# Nanobody variants against a PilT domain protein

The target is a PilT protein domain protein from Halobacteria.

Target sequence: MTGSPDRPTVLDTSVLSNFAHVDRIELLDDLPRLATVEAVRTELDAGIETHSYLERAVVALDDDIPVISPSPAAQEVEQHLLKRLDPGEAQALAVADVRNGTIVTDDGDARSIARNRDVPLTGSIGVLVRFVEDDVMSVEDADRYLKRWIDEAGFRSPARDIETFLDE

Starting nanobody, numbered sequentially along the chain: EVQLVESGGGLVQTGGSLRLSCTASGSISEFYGMGWYRQVPGTQYELVAGIFEGLGTAYEDSVKGRFTISRDNAKNTLYLQMNSLKPEDTGMYYCAGGSDDYSPDSWGQGTQVTVSS

The two are predicted to dock like this:
Amino acid sequence: MTGSPDRPTVLDTSVLSNFAHVDRIELLDDLPRLATVEAVRTELDAGIETHSYLERAVVALDDDIPVISPSPAAQEVEQHLLKRLDPGEAQALAVADVRNGTIVTDDGDARSIARNRDVPLTGSIGVLVRFVEDDVMSVEDADRYLKRWIDEAGFRSPARDIETFLDE
Amino acid sequence: EVQLVESGGGLVQTGGSLRLSCTASGSISEFYGMGWYRQVPGTQYELVAGIFEGLGTAYEDSVKGRFTISRDNAKNTLYLQMNSLKPEDTGMYYCAGGSDDYSPDSWGQGTQVTVSS
Repeated sequence: MTGSPDRPTVLDTSVLSNFAHVDRIELLDDLPRLATVEAVRTELDAGIETHSYLERAVVALDDDIPVISPSPAAQEVEQHLLKRLDPGEAQALAVADVRNGTIVTDDGDARSIARNRDVPLTGSIGVLVRFVEDDVMSVEDADRYLKRWIDEAGFRSPARDIETFLDE
Repeated sequence: EVQLVESGGGLVQTGGSLRLSCTASGSISEFYGMGWYRQVPGTQYELVAGIFEGLGTAYEDSVKGRFTISRDNAKNTLYLQMNSLKPEDTGMYYCAGGSDDYSPDSWGQGTQVTVSS
């Protein structure tokens, strides 16, 4: 079955890890055309021994979140990107690029390359903001998760309060 | 190394306006995010307003509707239009940008804004 979405919203490892950290992977199902890639699955599997909460992300990839295998065109882009990016980032960005999708990443190099290739991008804060605006998540919960990421997971944010990123 | 130089600070009465400018020695299009920060007591810096790739503009609650951030990539300049100024807006304002992270790695020298009652 080739049920992989067109114009996918492609999650990288860091974003999946952040939502696994706060035990809210299930909310990602509300993103349009949600997907990830095989290399991200491999990175999550490898991380479970160090961060056991990642097991929830791997289970979600088995059950709910589509995992895309890159086309030959995406593989060519991926090989070029591997010169600068980790495998998961390279494959996720390559798939987003080739399928005219969006990359969801918190990695600075991946964001820089996405910008230079005109691939739409967002990150973990952008997902929280979207969920609040769509009434998927309360402002209070989004604020708590951002603070937990900063305090517990080393997440770097320009502000601690989610309301800074919200309209009104 | 990109250098950031702020200007436009000064003394203004309550209700007045100022426009801060931050000019970069290199291309500001390479920053993942840029913003204006105000130093709070205890040497901590707080984001006042920012422009972040993939996220858009962000504003501290106390300045929403009064301040507007913008940038001109051709001039390598970031702007902060500060309207309806209040005494609590008084402080040292720093332009800053981050090339690899939302958090800044390049800082200007700061420009003083003083709002009199």

All structures and effects described here are model predictions, untested by experiment.

## 1. L55S and D100R

L55S and D100R together sharply reduce predicted binding. In the starting design, CDR2 residue L55 packs against target I125 and F165, while CDR3 residue D100 sits near the like-charged target D109. The variant has no reliable modelled pose. Serine probably covers the hydrophobic pair poorly, and arginine may be unwelcome near the target's own arginines. The starting design remains the running best.

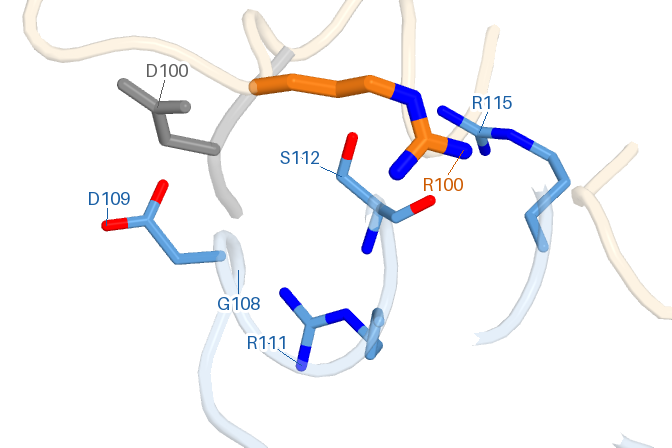
D100R, overlaid on the earlier pose, near target D109, R111 and R115, with the old side chain gray, the new one orange and target residues blue. Throughout, dashed lines are the polar contacts of just the one model drawn; the text follows the consensus of the predictions, so the two can differ.

## 2. E53D and D101Y

With E53D and D101Y, predicted binding weakens greatly. E53 in CDR2 originally forms a salt bridge with target R115 and lies against L121, and D101 in CDR3 pairs with target R156. The variant cannot be placed with confidence. Shortening one acid and removing the other may compromise both charge pairs.

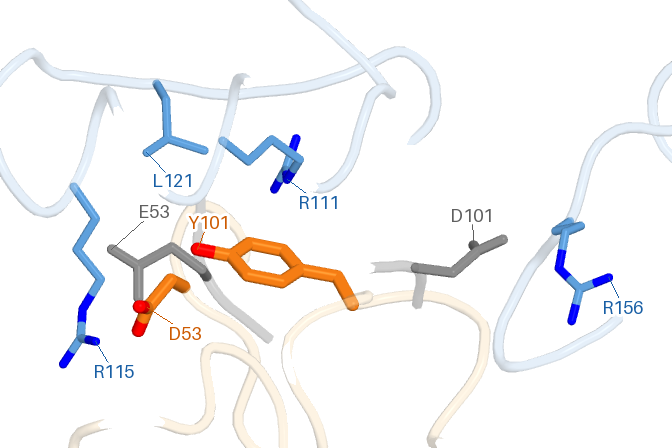
E53D and D101Y with target R111, R115, L121 and R156.

## 3. E53D and A58L

Of the running best and the E53D/A58L variant, the running best is predicted to bind far better. No dependable pose emerges. Besides shortening the acid that faces target R115, the variant enlarges CDR2 residue A58, which rests against target T164 and F165. Leucine may not fit there, although either change could be responsible.

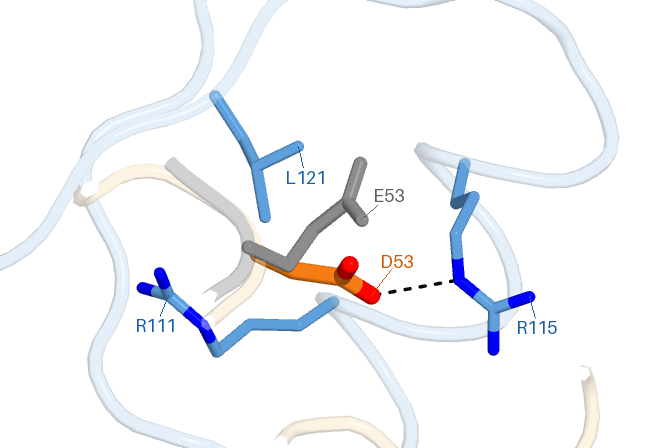
E53D with target R111, R115 and L121.

## 4. F52H, E53L and D100K

Relative to the running best, F52H, E53L and D100K make the predicted interaction much weaker. The binding mode becomes uncertain. F52 in CDR2 normally packs on target P158, and aromatic rings pair well with proline, but histidine is smaller and more polar. L53 cannot form a salt bridge with target R115, and K100 adds positive charge near an arginine-rich surface.

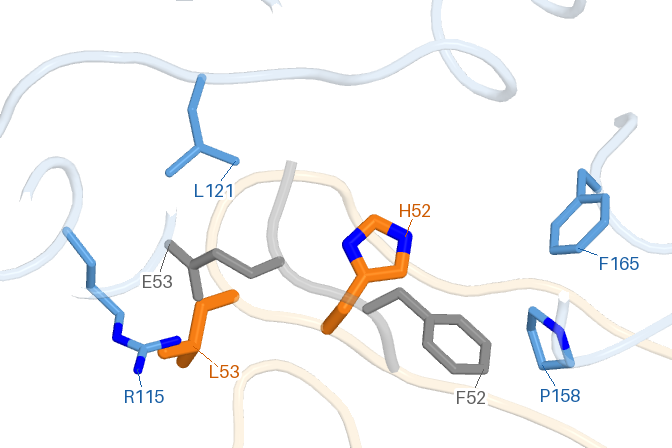
F52H and E53L, overlaid on the earlier pose, with target R115, L121, P158 and F165.

## 5. F31Y, F52V and Y102R

In the F31Y/F52V/Y102R variant, predicted binding is far weaker than in the running best. Again the model finds no convincing pose. F31 in CDR1 only grazes target R115, whereas F52 and CDR3 residue Y102 both contact target P158, with Y102 also reaching I125. Removing both rings from this nonpolar patch is the likelier cause.

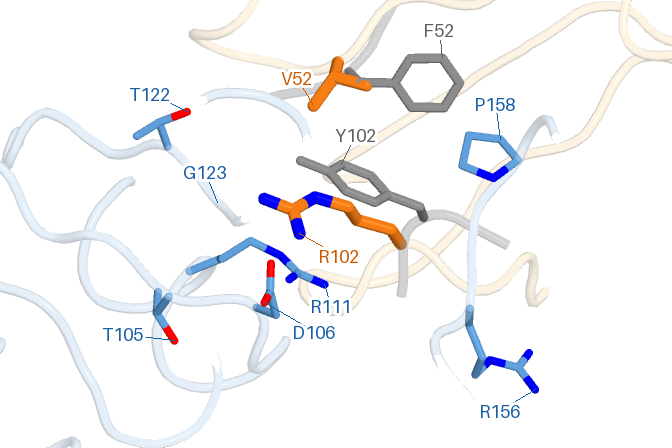
Y102R and F52V, overlaid on the earlier pose, with target residues including D106, R111, R156 and P158.

## 6. F31L and Y32N

Engineered into the running best, F31L and Y32N leave predicted binding about the same. L31 is as peripheral as F31. In CDR1, Y32 packs against and hydrogen-bonds to target R111; N32 still touches R111, adds S112, and hydrogen-bonds to R115 and the G108 backbone. Binder S29 and S103 gain hydrogen bonds, but E53 loses its salt bridge with target R115, so gains and losses may cancel. Neither change is kept.

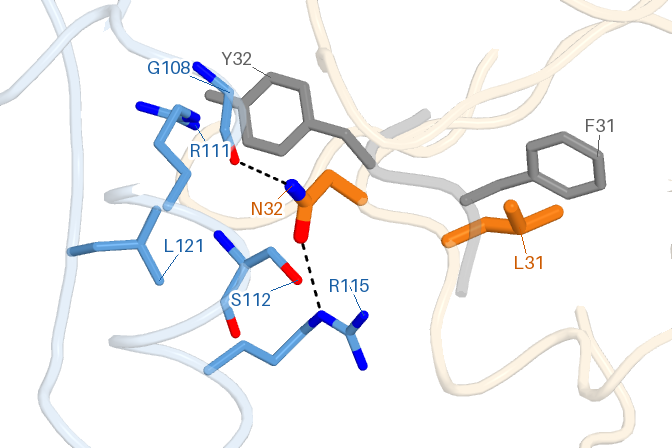
Y32N and F31L with target G108, R111, S112 and R115.

## 7. G54E and D101E

G54E and D101E together boost predicted binding. G54 in CDR2 offers only a backbone hydrogen bond to target T122, whereas E54 packs against T122 and forms a salt bridge with target R111. E101 retains the salt bridge to target R156. Binder Y32 and D100 also gain packing on target R115 and G108, respectively. The new charge pair is a plausible source of the gain, though it is not tested alone. This variant becomes the running best.

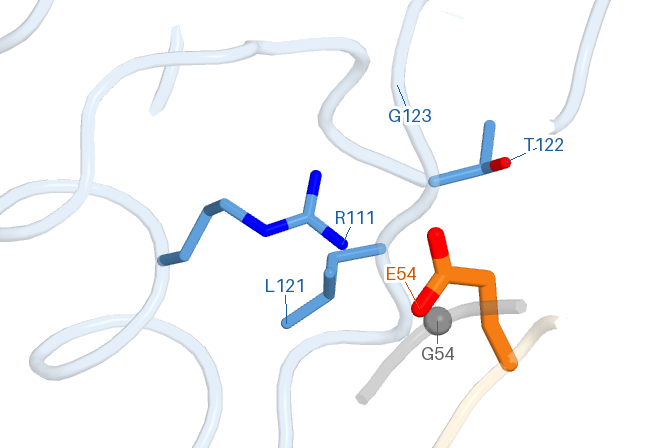
G54E with target R111, L121, T122 and G123.

## 8. F31V, Y32L and L55Q

With F31V, Y32L and L55Q, predicted binding weakens substantially. V31 remains marginal, and L32 keeps the packing on target R111 and R115 but cannot make tyrosine's hydrogen bond to R111. Q55 merely brushes target I125 and F165, suggesting that a polar amide is a poor substitute for leucine here. The pose shifts, and binder E101 loses its salt bridge with target R156.

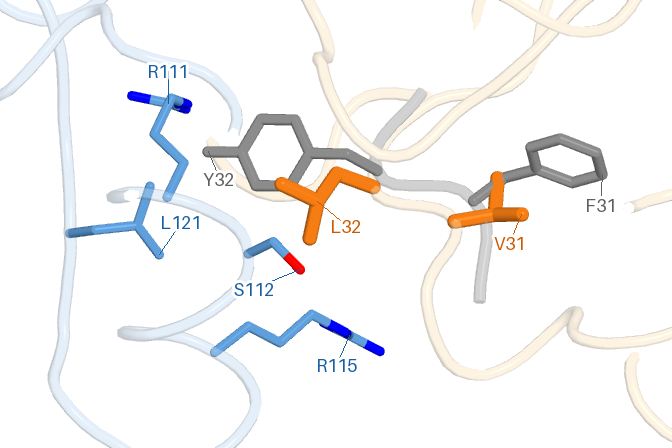
Y32L and F31V with target R111, S112, R115 and L121.

## 9. S99E, D100E and Y102F

Of the running best and the S99E/D100E/Y102F variant, the variant is the better predicted binder. All three changes lie in CDR3. S99 only skims target R115, and E99 has no stable contact. E100 still packs on target G108 but no longer sits close to the like-charged D109. F102 keeps the contact with target P158 while giving up R111 and I125.

The unchanged E101 now forms salt bridges with target R111 and R115, although binder Y32 loses its hold on R111 and E30 its backbone hydrogen bond to R115. Better charge matching probably outweighs these losses. All three changes carry forward.

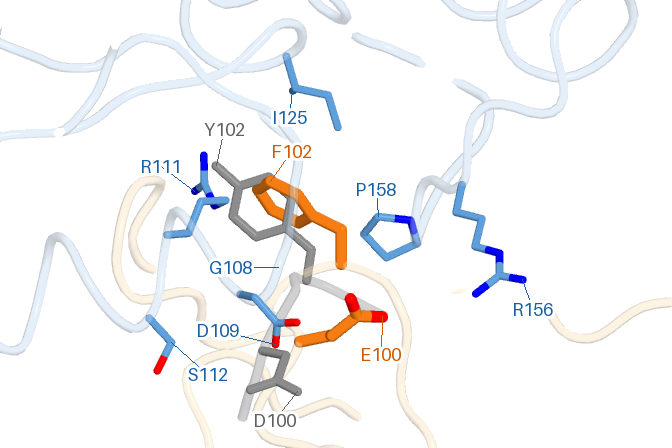
Y102F and D100E with target G108, D109, R111, I125 and P158.

## 10. Y32N and T57K

Relative to the running best, Y32N and T57K make the predicted interaction stronger. N32 packs on target R115 as Y32 does, and CDR2 position 57 has no steady target contact as either threonine or lysine. The gains appear elsewhere: binder E54 packs on target L121, and E99 hydrogen-bonds to target S112. The smaller residue at 32 may let neighboring loops settle, but Y32N gives no net gain in variant 6, so the surrounding sequence or K57 may matter. Both changes join the running best.

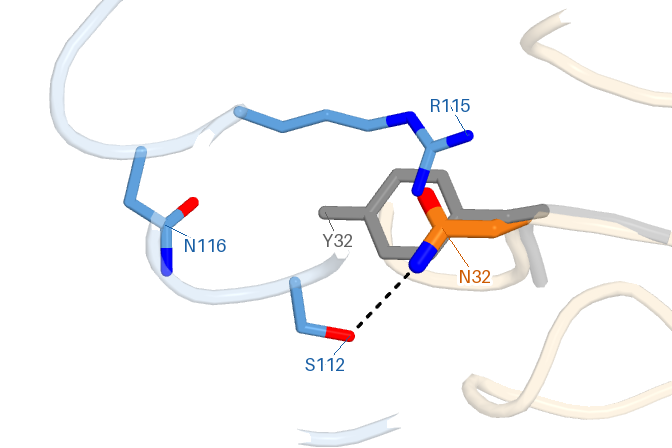
Y32N with target S112, R115 and N116.

## 11. E53Q, E54D and E101Y

In the E53Q/E54D/E101Y variant, predicted binding is much weaker than in the running best. Q53 adds a hydrogen bond to target R115 and packing on L121, and D54 keeps the contacts of E54 while adding a hydrogen bond to the target G123 backbone. Y101, however, trades salt bridges with target R111 and R115 for packing on D106 and R111. Binder E99 and E100 also lose their contacts. The extra hydrogen bonds apparently cannot make up for the lost charge pairing.

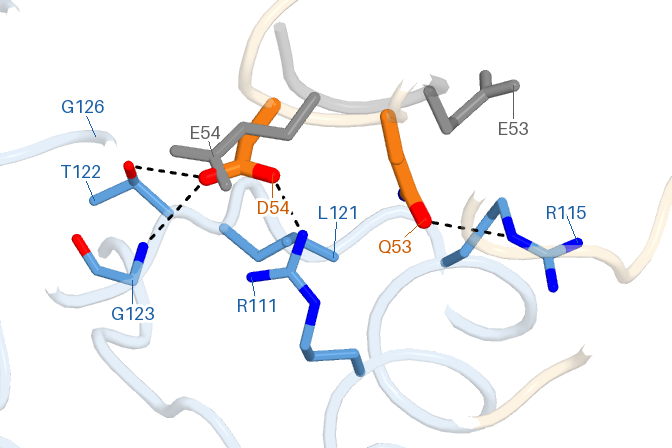
E54D and E53Q with target R111, R115, L121, T122 and G123.

## 12. L55T and E100P

Engineered into the running best, L55T and E100P greatly loosen predicted binding. The complex has no well-defined pose. Threonine is shorter and more polar than the leucine that covers target I125 and F165. Proline removes the acid beside target G108 and may distort CDR3. This is the third polar replacement of L55 to accompany a large predicted loss.

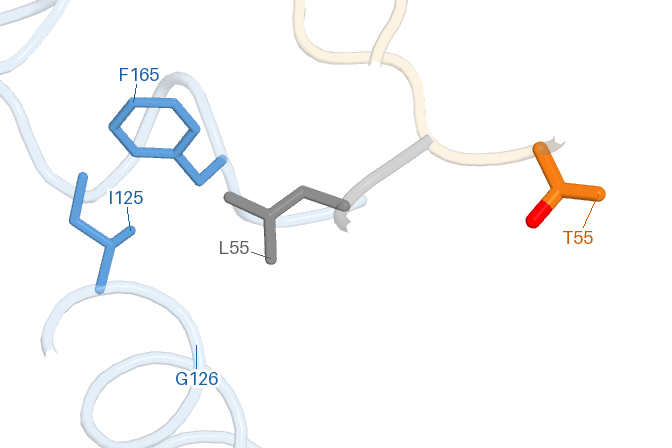
L55T, overlaid on the earlier pose, with target I125, G126 and F165.

## 13. N32Y and F102Y

Restoring both original tyrosines with N32Y and F102Y markedly reduces predicted binding. Y32 keeps the contact with target R115 and adds S112, while Y102 packs on target I125 and P158, just as F102 does in the running best. The E54 contact with target L121 and the E99 hydrogen bond to target S112, both gained in variant 10, disappear. This suggests that position 32 influences its neighbors, although such small differences do not fully explain the size of the drop.

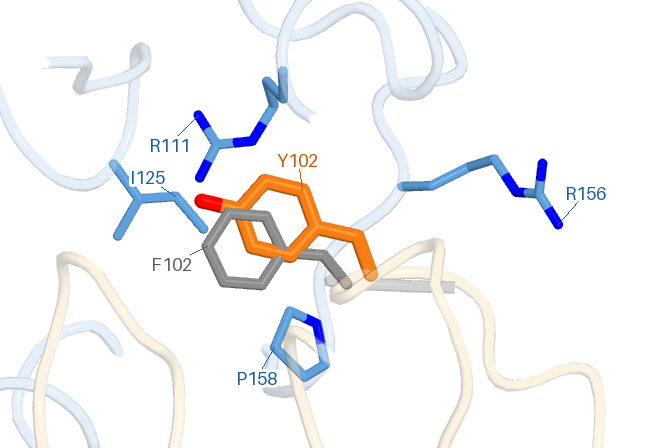
F102Y with target R111, I125, R156 and P158.

## 14. E54M and E100H

With E54M and E100H, predicted binding falls steeply. M54 packs on target R111, L121 and T122 but lacks glutamate's salt bridge to R111 and hydrogen bond to T122. H100 still touches target G108, while the neighboring E101 loses its salt bridge with target R115. Packing alone appears insufficient to replace the acids around these arginines.

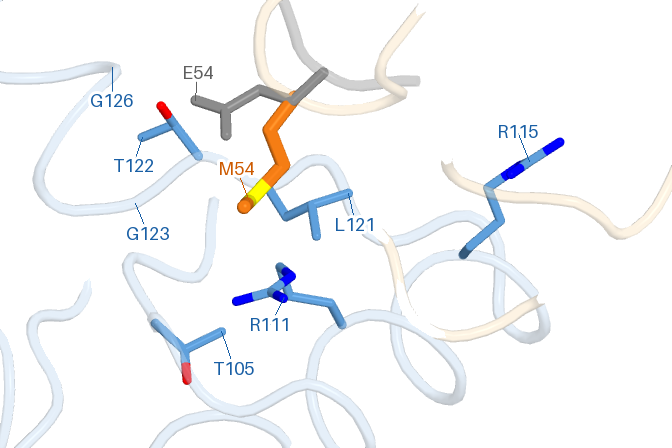
E54M with target residues including R111, R115, L121 and T122.

## 15. E53K and Y59W

Of the running best and the E53K/Y59W variant, the running best is by far the stronger predicted binder. K53 still packs on target R115 but brings a positive charge to it. W59 in CDR2 retains the hydrogen bond to target T164, which joins the two backbones and needs no particular side chain. Binder E54 loses contact with target L121, and framework K64 loses its hydrogen bond to the target L166 backbone. Either charge reversal or the larger ring may contribute.

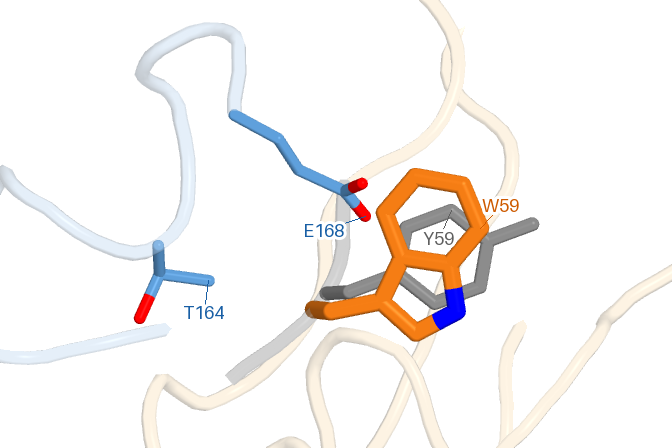
Y59W with target T164 and E168.

## 16. E53R and S103G

Relative to the running best, E53R and S103G make the predicted interaction far weaker. R53 keeps the packing on target R115 but places like charges close together, and E54 again loses target L121. CDR3 position 103 has only a glancing contact with target R156 as serine or glycine. Repulsion is the more evident explanation, though glycine could also make the loop more flexible.

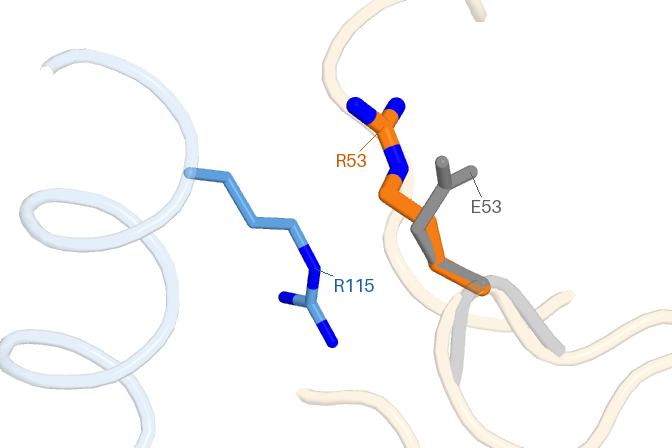
E53R with target R115.

## 17. E53D, E54D and E99K

In the E53D/E54D/E99K variant, predicted binding is much weaker than in the running best. Both aspartates look well placed: D53 forms a salt bridge with target R115, and D54 keeps the E54 contacts and adds a hydrogen bond to the target G123 backbone. K99, however, loses the hydrogen bond to target S112. Binder E100 leaves target G108, E101 loses its salt bridge with R115, and framework L47 loses A159. Despite some new contacts from N32 and F102, the charge reversal may unsettle CDR3.

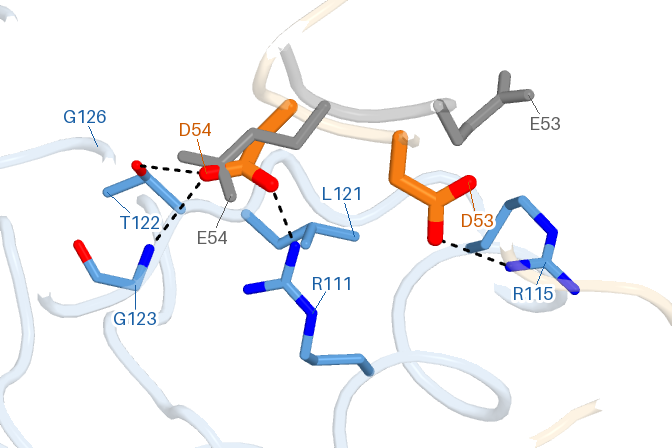
E54D and E53D with target R111, R115, L121, T122 and G123.

## 18. F52V, E53Y and S103Q

Engineered into the running best, F52V, E53Y and S103Q severely weaken predicted binding. No pose can be assigned reliably. V52 removes the ring that packs on target P158, and Y53 replaces the acid beside target R115 with a bulky neutral group. S103 contributes little direct contact with target R156, so the CDR2 changes are the likelier cause.

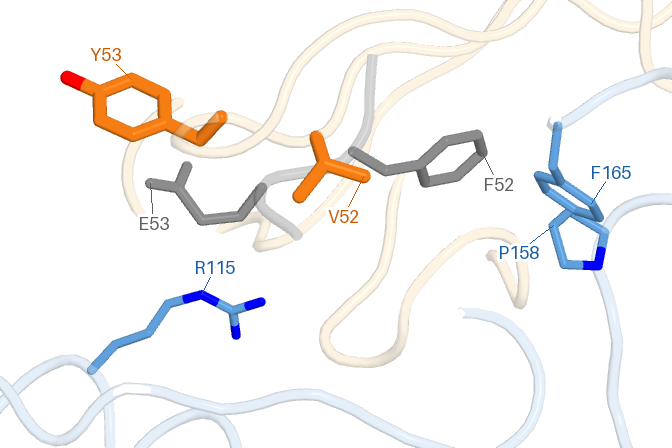
E53Y and F52V, overlaid on the earlier pose, with target R115, P158 and F165.

## Final design and target preferences

The best design is variant 10, which carries Y32N, G54E, T57K, S99E, D100E, D101E and Y102F. It has a confidently modelled interface and is predicted to bind far better than the starting nanobody.

Final sequence: EVQLVESGGGLVQTGGSLRLSCTASGSISEFNGMGWYRQVPGTQYELVAGIFEELGKAYEDSVKGRFTISRDNAKNTLYLQMNSLKPEDTGMYYCAGGEEEFSPDSWGQGTQVTVSS

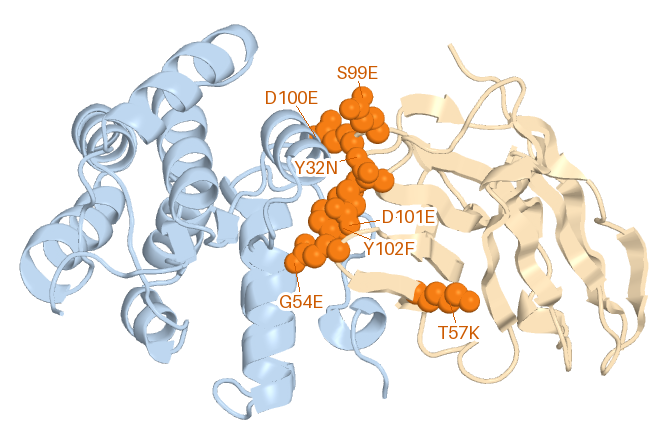
The whole final complex, with the target pale blue, the binder pale orange and side chains that differ from the start as orange spheres.

Because every variant combines changes, preferences at single positions are inferences. Around the target helix bearing G108, R111, S112 and R115, the predictions favor glutamates. Binder E54 pairs with R111 and hydrogen-bonds to T122, and E101 pairs with R111 and R115. E53, E99 and E100 contact R115, S112 and G108, respectively. In this setting, the small polar N32 appears to suit better than tyrosine.

On the nonpolar surface, the predictions favor aromatic rings at binder positions 52 and 102 against target P158, leucine at 55 against I125 and F165, and a small alanine at 58 against T164 and F165. Framework L47 adds packing on P158 and A159, while Y59 and K64 hydrogen-bond to the target backbone at T164, E163 and L166.

The predictions disfavor positive charge at binder positions 53, 99 and 100, loss of the acid at 54 or 101, polar residues at 55, and smaller replacements for F52. Aspartate at 53 or 54 also appears only in variants predicted to bind much more weakly, even when its local contacts look good. Overall, they favor long acidic side chains around the target's arginines, together with intact hydrophobic cover over I125, P158 and F165.